# Mutations in a nanobody against a Bacillales DJ-1/PfpI protein

A loop methionine stood out in the target, a DJ-1/PfpI domain-containing protein from Bacillales: all three binding loops (CDRs) of the starting nanobody leaned on it. Every structure and outcome described here was computed, and none was measured.

Target sequence: MKKTAVLIYPQYSEYELSVALSILMQGEKPVITIGLNNLPIRGESGLTCLTDTTIDEVNLEEIDSLLLTGCMDILALEGKKEIFEFISRIESKATVIGSISSSPYLLANAGLLNGKKYTIGMTEENREKSGVFEKENYSEELVVQDGKLITARGRGFIRFGVCFGKALNLKFDENWYKE

Starting nanobody, numbered sequentially along the chain: QVQLQESGGGLVQAGGSLRLSCAASGRTFTNLVMGWYRQAPGKEREFVATISFSGYTIYADSVKGRFTISRDNAKNTVYLQMNSLKPEDTAVYYCAAFKYDGGFGWPRDPDGYDYWGQGTQVTVSS

Folding the sequences together gives this model.
């Protein structure tokens, strides 16, 4: 079974991944954590991740899905072309892409939201200033699925994880995450 | 619920230093992300620096290397140490804060901040 890639970057939001990771475990879906480099990465809540591999070393043939989480300063990643190139390369391999909170900004910059409905935790003013979003395709729903793309607000992290697991056709008990 | 009070502004010659303070009062101080913005006459409010409750710092390019943001949780205070001041640093400096929201990725966006101080004037003369 191919792996779900989890891209990790400074100040990543640990809680936004929590339900999705739990569902991947229940479904016996292997996970690979990927960093921009081989240094430890501290999350916004203080959990430090030493990733399994890096964007330069990972074998994309082993991957069929992608998870992206928000972080404290998503704009710090804007100047790192290698992250957008990596996302673009993995998109052709991925059957499901999940992107929560601020991370749909990365999809927009990689050109993956063109013509797609989406949500993001970002004001209309800032979406317009950024120049990378299509105004007509924004939705205020907690979780938005358009084809293989699942975008979500951070508050929707439970529904996001459930939606991601269903899109992968995984076996899991979603009632475990209720309430 | 959170009140912010800036201090430490004043008049300084170019090349000089100032240290701004922002005292926070009210509930839930330790889960605040806090920062500084500035506004020169006739201009929009500009991001300067932010510090998370865990100590992660972000700076505007125009101040990087000259300004240092820090926090002292025992005093409920955030500081901005401003060195090598230039006339273009002249502005009213505002302290701002928002409660932790997890995955909030826009600390450079003033619209994302829930609480604002009254501001303190910094004037840098040539």

Binder residues Val33, Tyr56, Ile58 and Pro107 surrounded that methionine, Met72. In CDR3, Tyr100 hydrogen-bonded to target Glu44, and the Gly103 backbone to target Glu44, Ser101 and Ser102. Binder Trp106 lay against target Ile74, Leu75, Tyr105 and Met122, while binder Arg108 formed a salt bridge with target Asp73.

## Threonine in place of Ser54

Threonine in place of Ser54, in CDR2, scored above the starting design and was carried forward. Both side chains only grazed target Gln11 and Glu44. The benefit may have been indirect, since binder Tyr100 gained packing and a hydrogen bond with target Met72, and binder Gly103 gained a backbone bond to target Cys71.

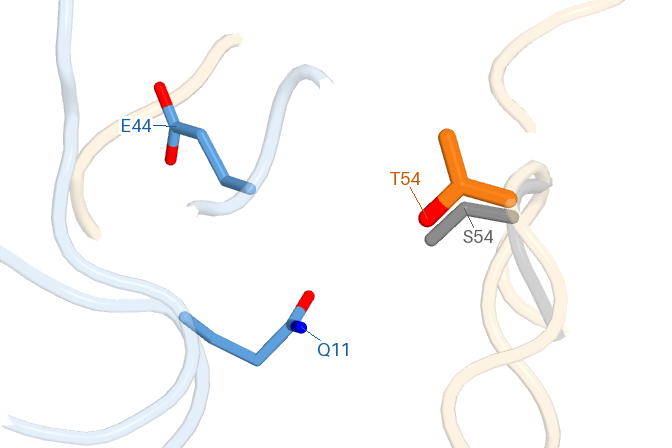
Threonine (orange) in place of Ser54 (gray), with target Gln11 and Glu44 (blue). Throughout, dashed lines are the polar contacts of just the one model drawn; the discussion ignores those that don't recur across predictions.

## Glutamate in place of Gly102

With glutamate in place of Gly102, in CDR3, the mutant ranked worse than the best design so far. The glycine had made only glancing contacts, whereas glutamate formed salt bridges with target Arg153 and Arg155. These apparently did not repay the loss of hydrogen bonds from binder Gly103 to target Glu44 and Cys71, and from binder Tyr100 to target Met72.

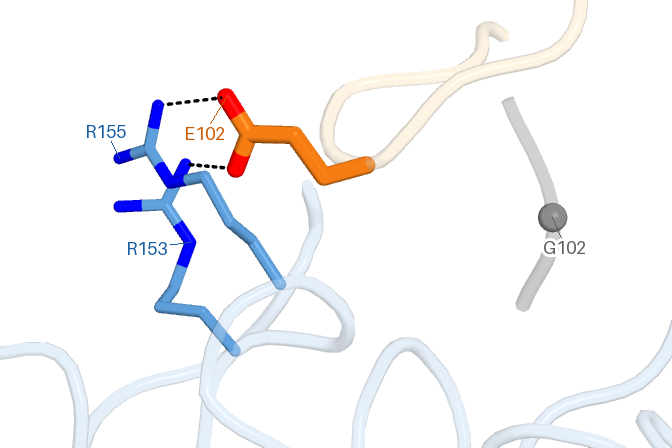
Glutamate in place of Gly102, with target Arg153 and Arg155 and the old binder laid onto the new pose.

## Isoleucine in place of Tyr100

Isoleucine in place of Tyr100 scored below the best design so far. This CDR3 tyrosine had packed against and hydrogen-bonded to both target Glu44 and Met72. Isoleucine, shorter and lacking a hydroxyl, merely brushed Glu44, and binder Gly103 lost its bond to target Cys71.

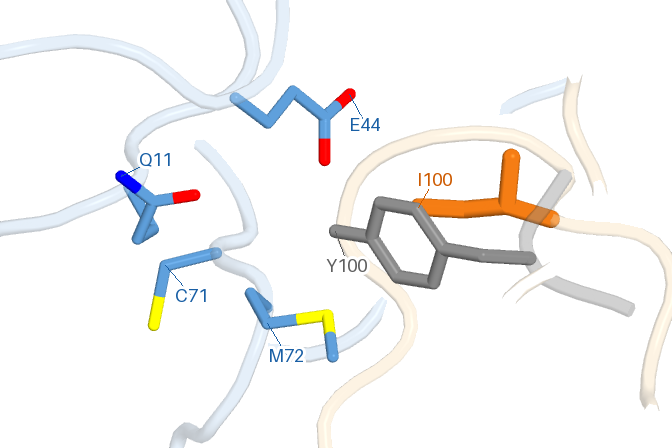
Isoleucine in place of Tyr100, with target Gln11, Glu44, Cys71 and Met72.

## Arginine in place of Ser52

The mutant with arginine in place of Ser52 ranked far worse than the best design so far. The small CDR2 serine had rested against target Met72, where a long, charged side chain probably had no room. No reliable pose emerged to confirm this.

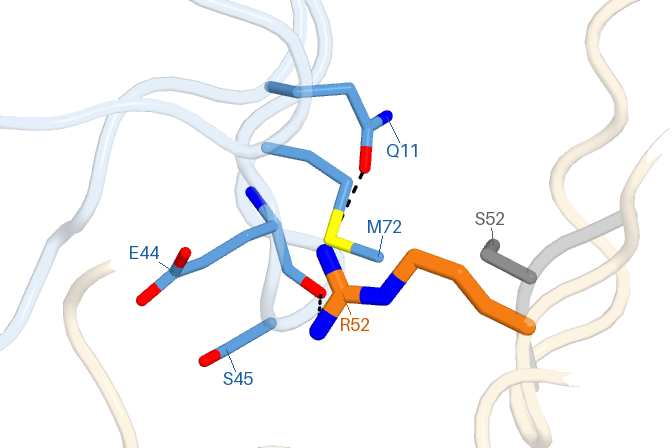
Arginine in place of Ser52, with target Gln11, Glu44, Ser45 and Met72.

## Proline in place of Gly103

Proline in place of Gly103 scored far below the best design so far, and the binder could not be placed with confidence. The glycine backbone had bonded to target Glu44, Cys71, Ser101 and Ser102. Proline, with its restrictive ring and no amide hydrogen, was probably unable to sustain that network.

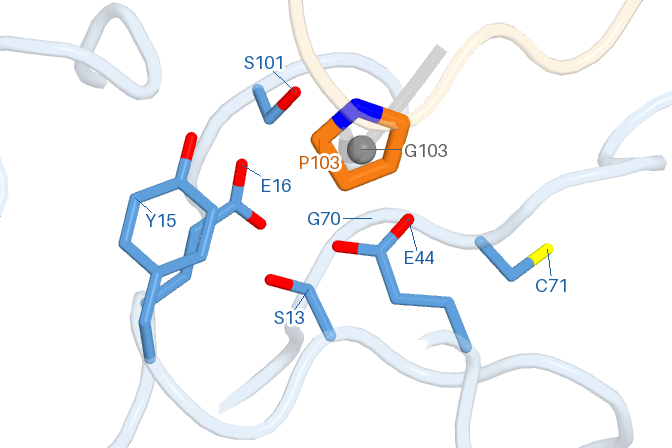
Proline in place of Gly103, with target residues including Glu44, Cys71 and Ser101.

## Proline in place of Tyr100

Against the best design so far, proline in place of Tyr100 ranked worse. The tyrosine's contacts with target Glu44 and Met72 disappeared, and neighbouring binder residues Gly103 and Phe104 lost contacts too. As with isoleucine, this suggested that tyrosine both gripped the target and steadied the loop.

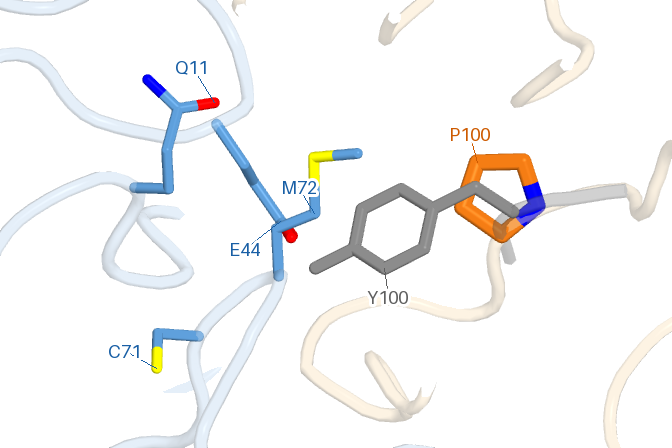
Proline in place of Tyr100, with target Gln11, Glu44, Cys71 and Met72.

## Glutamate in place of Gly105

Glutamate in place of Gly105 ranked far worse than the best design so far and left the pose uncertain. This CDR3 glycine had bonded backbone to backbone with target Met72. So close an approach may have excluded a large side chain, particularly an acidic one near target Asp73.

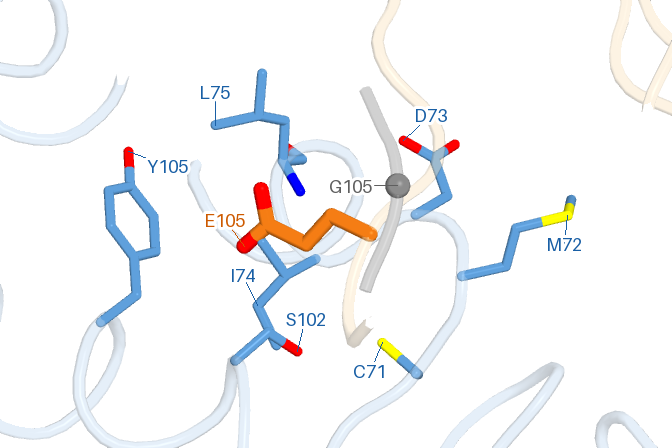
Glutamate in place of Gly105, laid onto the earlier pose, with target residues including Met72, Asp73 and Ile74.

## Histidine in place of Pro107

With histidine in place of Pro107, the design scored far below the best design so far. The proline had sat against target Asp73, and its rigid ring may have shaped CDR3 between binder Trp106 and Arg108. The mutant gave no dependable pose from which to read new contacts.

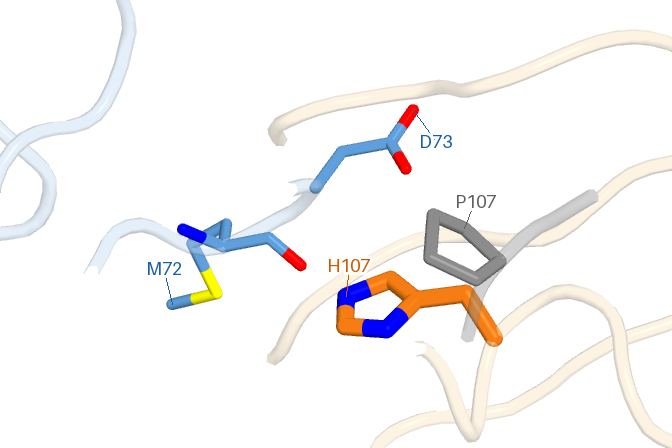
Histidine in place of Pro107, with target Met72 and Asp73.

## Valine in place of Gly103

Valine in place of Gly103 ranked worse than the best design so far. It kept none of the glycine's hydrogen bonds and made no lasting contact of its own. Binder Phe104 now met target Met72 while binder Tyr100 left it, suggesting that the branched side chain had displaced the loop.

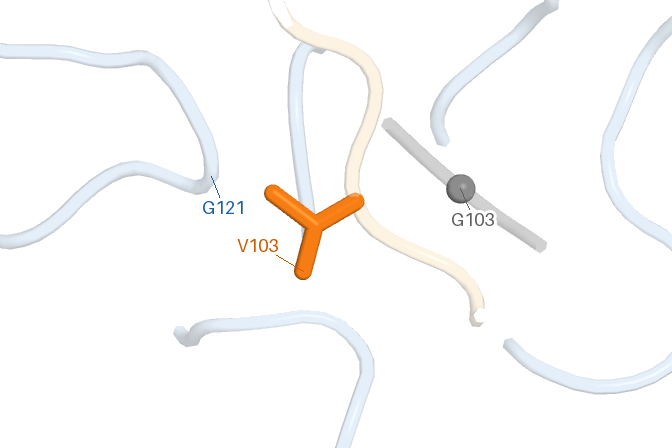
Valine in place of Gly103, with target Gly121 and the old binder laid onto the new pose.

## Histidine in place of Trp106

Histidine in place of Trp106, in CDR3, scored about level with the best design so far and was not kept. The smaller ring retained packing against target Leu75 and Asn126 but no longer reached Ile74 or Met122. The full breadth of tryptophan therefore seemed dispensable.

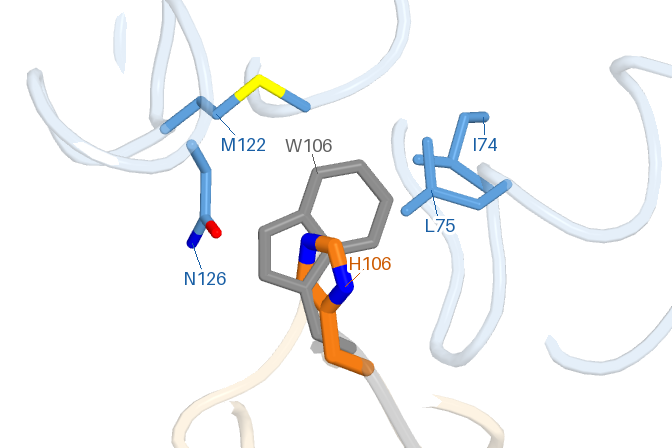
Histidine in place of Trp106, with target Ile74, Leu75, Met122 and Asn126.

## Asparagine in place of Tyr56

Asparagine in place of Tyr56, in CDR2, ranked about the same as the best design so far and was not adopted. Tyrosine had lain against target Gln11 and Met72. In a shifted pose, asparagine kept Gln11 and hydrogen-bonded to the target backbone at Gly43 and Glu44. Other CDR2 residues gained contacts while binder Tyr100 lost its hydrogen bonds, so the changes may have cancelled.

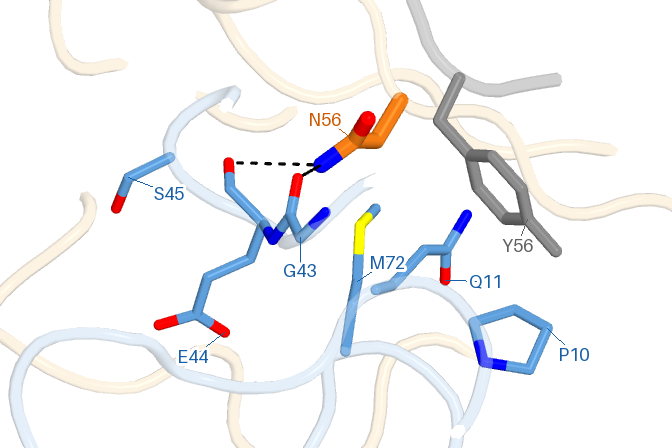
Asparagine in place of Tyr56, with target residues including Gln11, Gly43, Glu44 and Met72.

## Isoleucine in place of Tyr56

The mutant carrying isoleucine in place of Tyr56 scored far below the best design so far and yielded no trustworthy pose. Branched and nonpolar, isoleucine perhaps offered neither tyrosine's flat face for target Gln11 and Met72 nor asparagine's compensating hydrogen bonds.

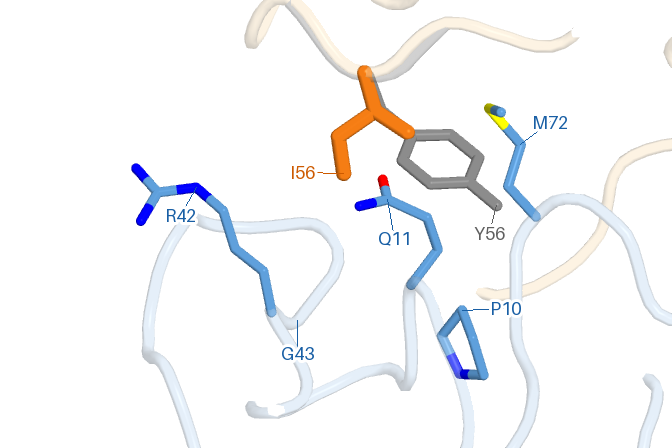
Isoleucine in place of Tyr56, laid onto the earlier pose, with target residues including Gln11, Gly43 and Met72.

## Leucine in place of Trp106

Leucine in place of Trp106 ranked worse than the best design so far. The pose moved, and leucine contacted target Asp73 instead of Ile74, Leu75, Met122 and Asn126. Binder Tyr100 and Gly103 also lost contacts with target Glu44. Since histidine had been tolerated, a flat ring able to donate a hydrogen bond may have mattered more than hydrophobicity.

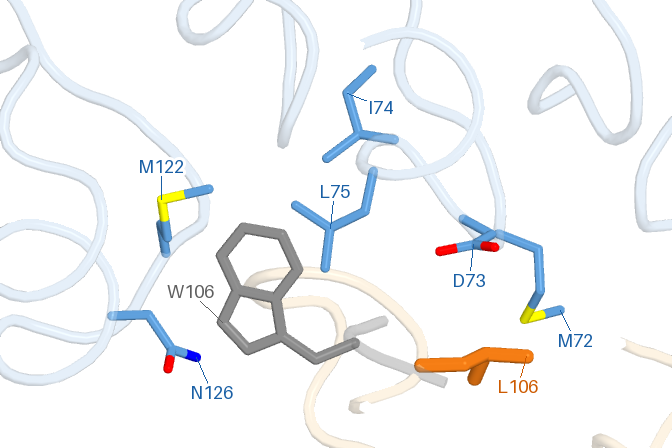
Leucine in place of Trp106, with target residues including Asp73, Ile74, Leu75 and Met122.

## Tryptophan in place of Gly103

With tryptophan in place of Gly103, the mutant scored far below the best design so far, and no convincing complex was predicted. The bulky ring probably could not fit where the glycine backbone had approached target Cys71, Ser101 and Ser102. Together with proline and valine, it pointed to a need for glycine's small size or flexibility.

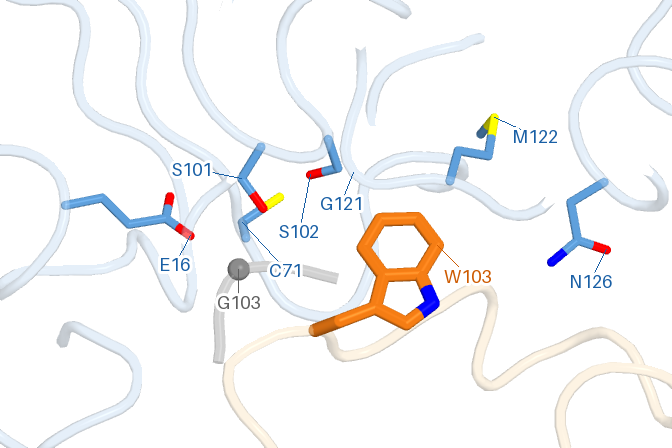
Tryptophan in place of Gly103, laid onto the earlier pose, with target residues including Cys71, Ser101 and Ser102.

## Serine in place of Phe53

Serine in place of Phe53, in CDR2, ranked better than the best design so far and was kept alongside Thr54. Neither the large aromatic residue nor the small polar one touched the target consistently. Binder Pro107 regained packing against target Met72, but the contacts did not clearly explain the improvement.

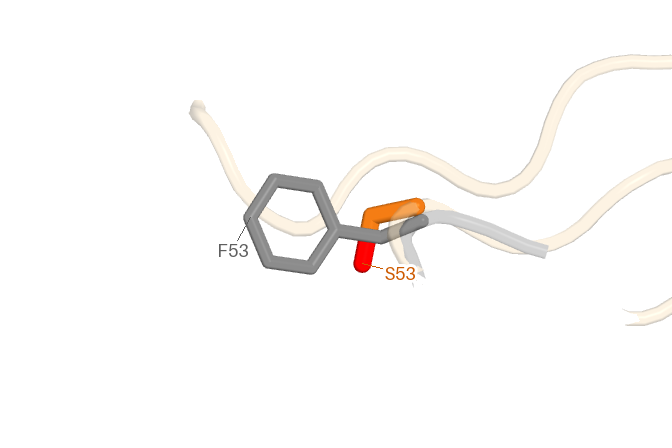
Serine in place of Phe53, with no target residue close enough to be drawn.

## Serine in place of Phe104

Serine in place of Phe104, in CDR3, scored above the best design so far and was retained. Phenylalanine had only skimmed the target around Cys71, Ser101 and Gly121. Serine settled against target Ser102 and Gly121, hydrogen-bonded to the Gly121 backbone, and used its own backbone to bond to target Ser101. This closer polar fit apparently outweighed the renewed loss of contact between binder Pro107 and target Met72.

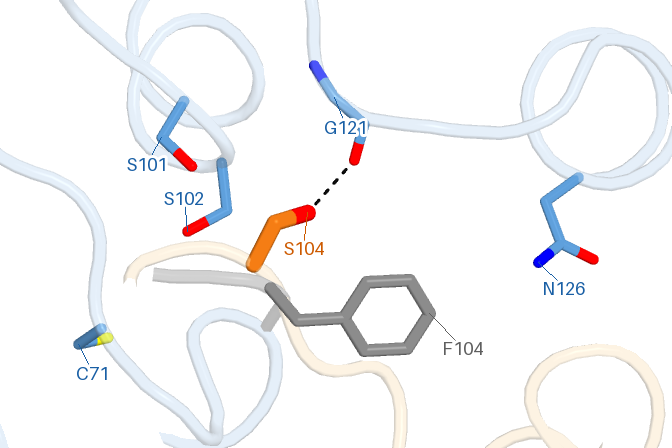
Serine in place of Phe104, with target Cys71, Ser101, Ser102, Gly121 and Asn126.

## The final design

The best design overall combined threonine in place of Ser54 with serine in place of both Phe53 and Phe104. It ranked far better than the starting nanobody, and its interface was predicted with confidence.

Final sequence: QVQLQESGGGLVQAGGSLRLSCAASGRTFTNLVMGWYRQAPGKEREFVATISSTGYTIYADSVKGRFTISRDNAKNTVYLQMNSLKPEDTAVYYCAAFKYDGGSGWPRDPDGYDYWGQGTQVTVSS

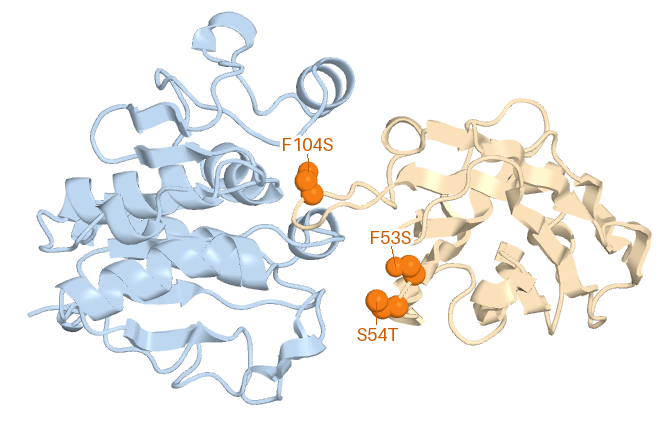
The final complex, with the target pale blue, the binder pale orange and the side chains that differ from the start as orange spheres.

## What the predictions favored

The predictions favored a CDR3 whose backbone lay close against target Cys71, Ser101 and Ser102, with glycine at binder positions 102, 103 and 105 and a small, polar serine at 104. Around this stretch, they favored binder Tyr100 to bridge target Glu44 and Met72, tryptophan or histidine at 106 beside target Leu75, and proline at 107. Salt bridges joined binder Arg108 to target Asp73, and binder Asp109 and Asp111 to target Lys129, although no mutant tested them.

In CDR2, the preferred residues were small and polar at 52 to 54, with either tyrosine or asparagine at 56 facing target Gln11. The changes to avoid were bulk, charge or rigidity at the CDR3 glycines, arginine at 52, loss of Pro107, and aliphatic replacements for the rings at 56, 100 and 106. Preserving the backbone hydrogen bonds of CDR3 appeared to matter more for predicted binding than adding salt bridges.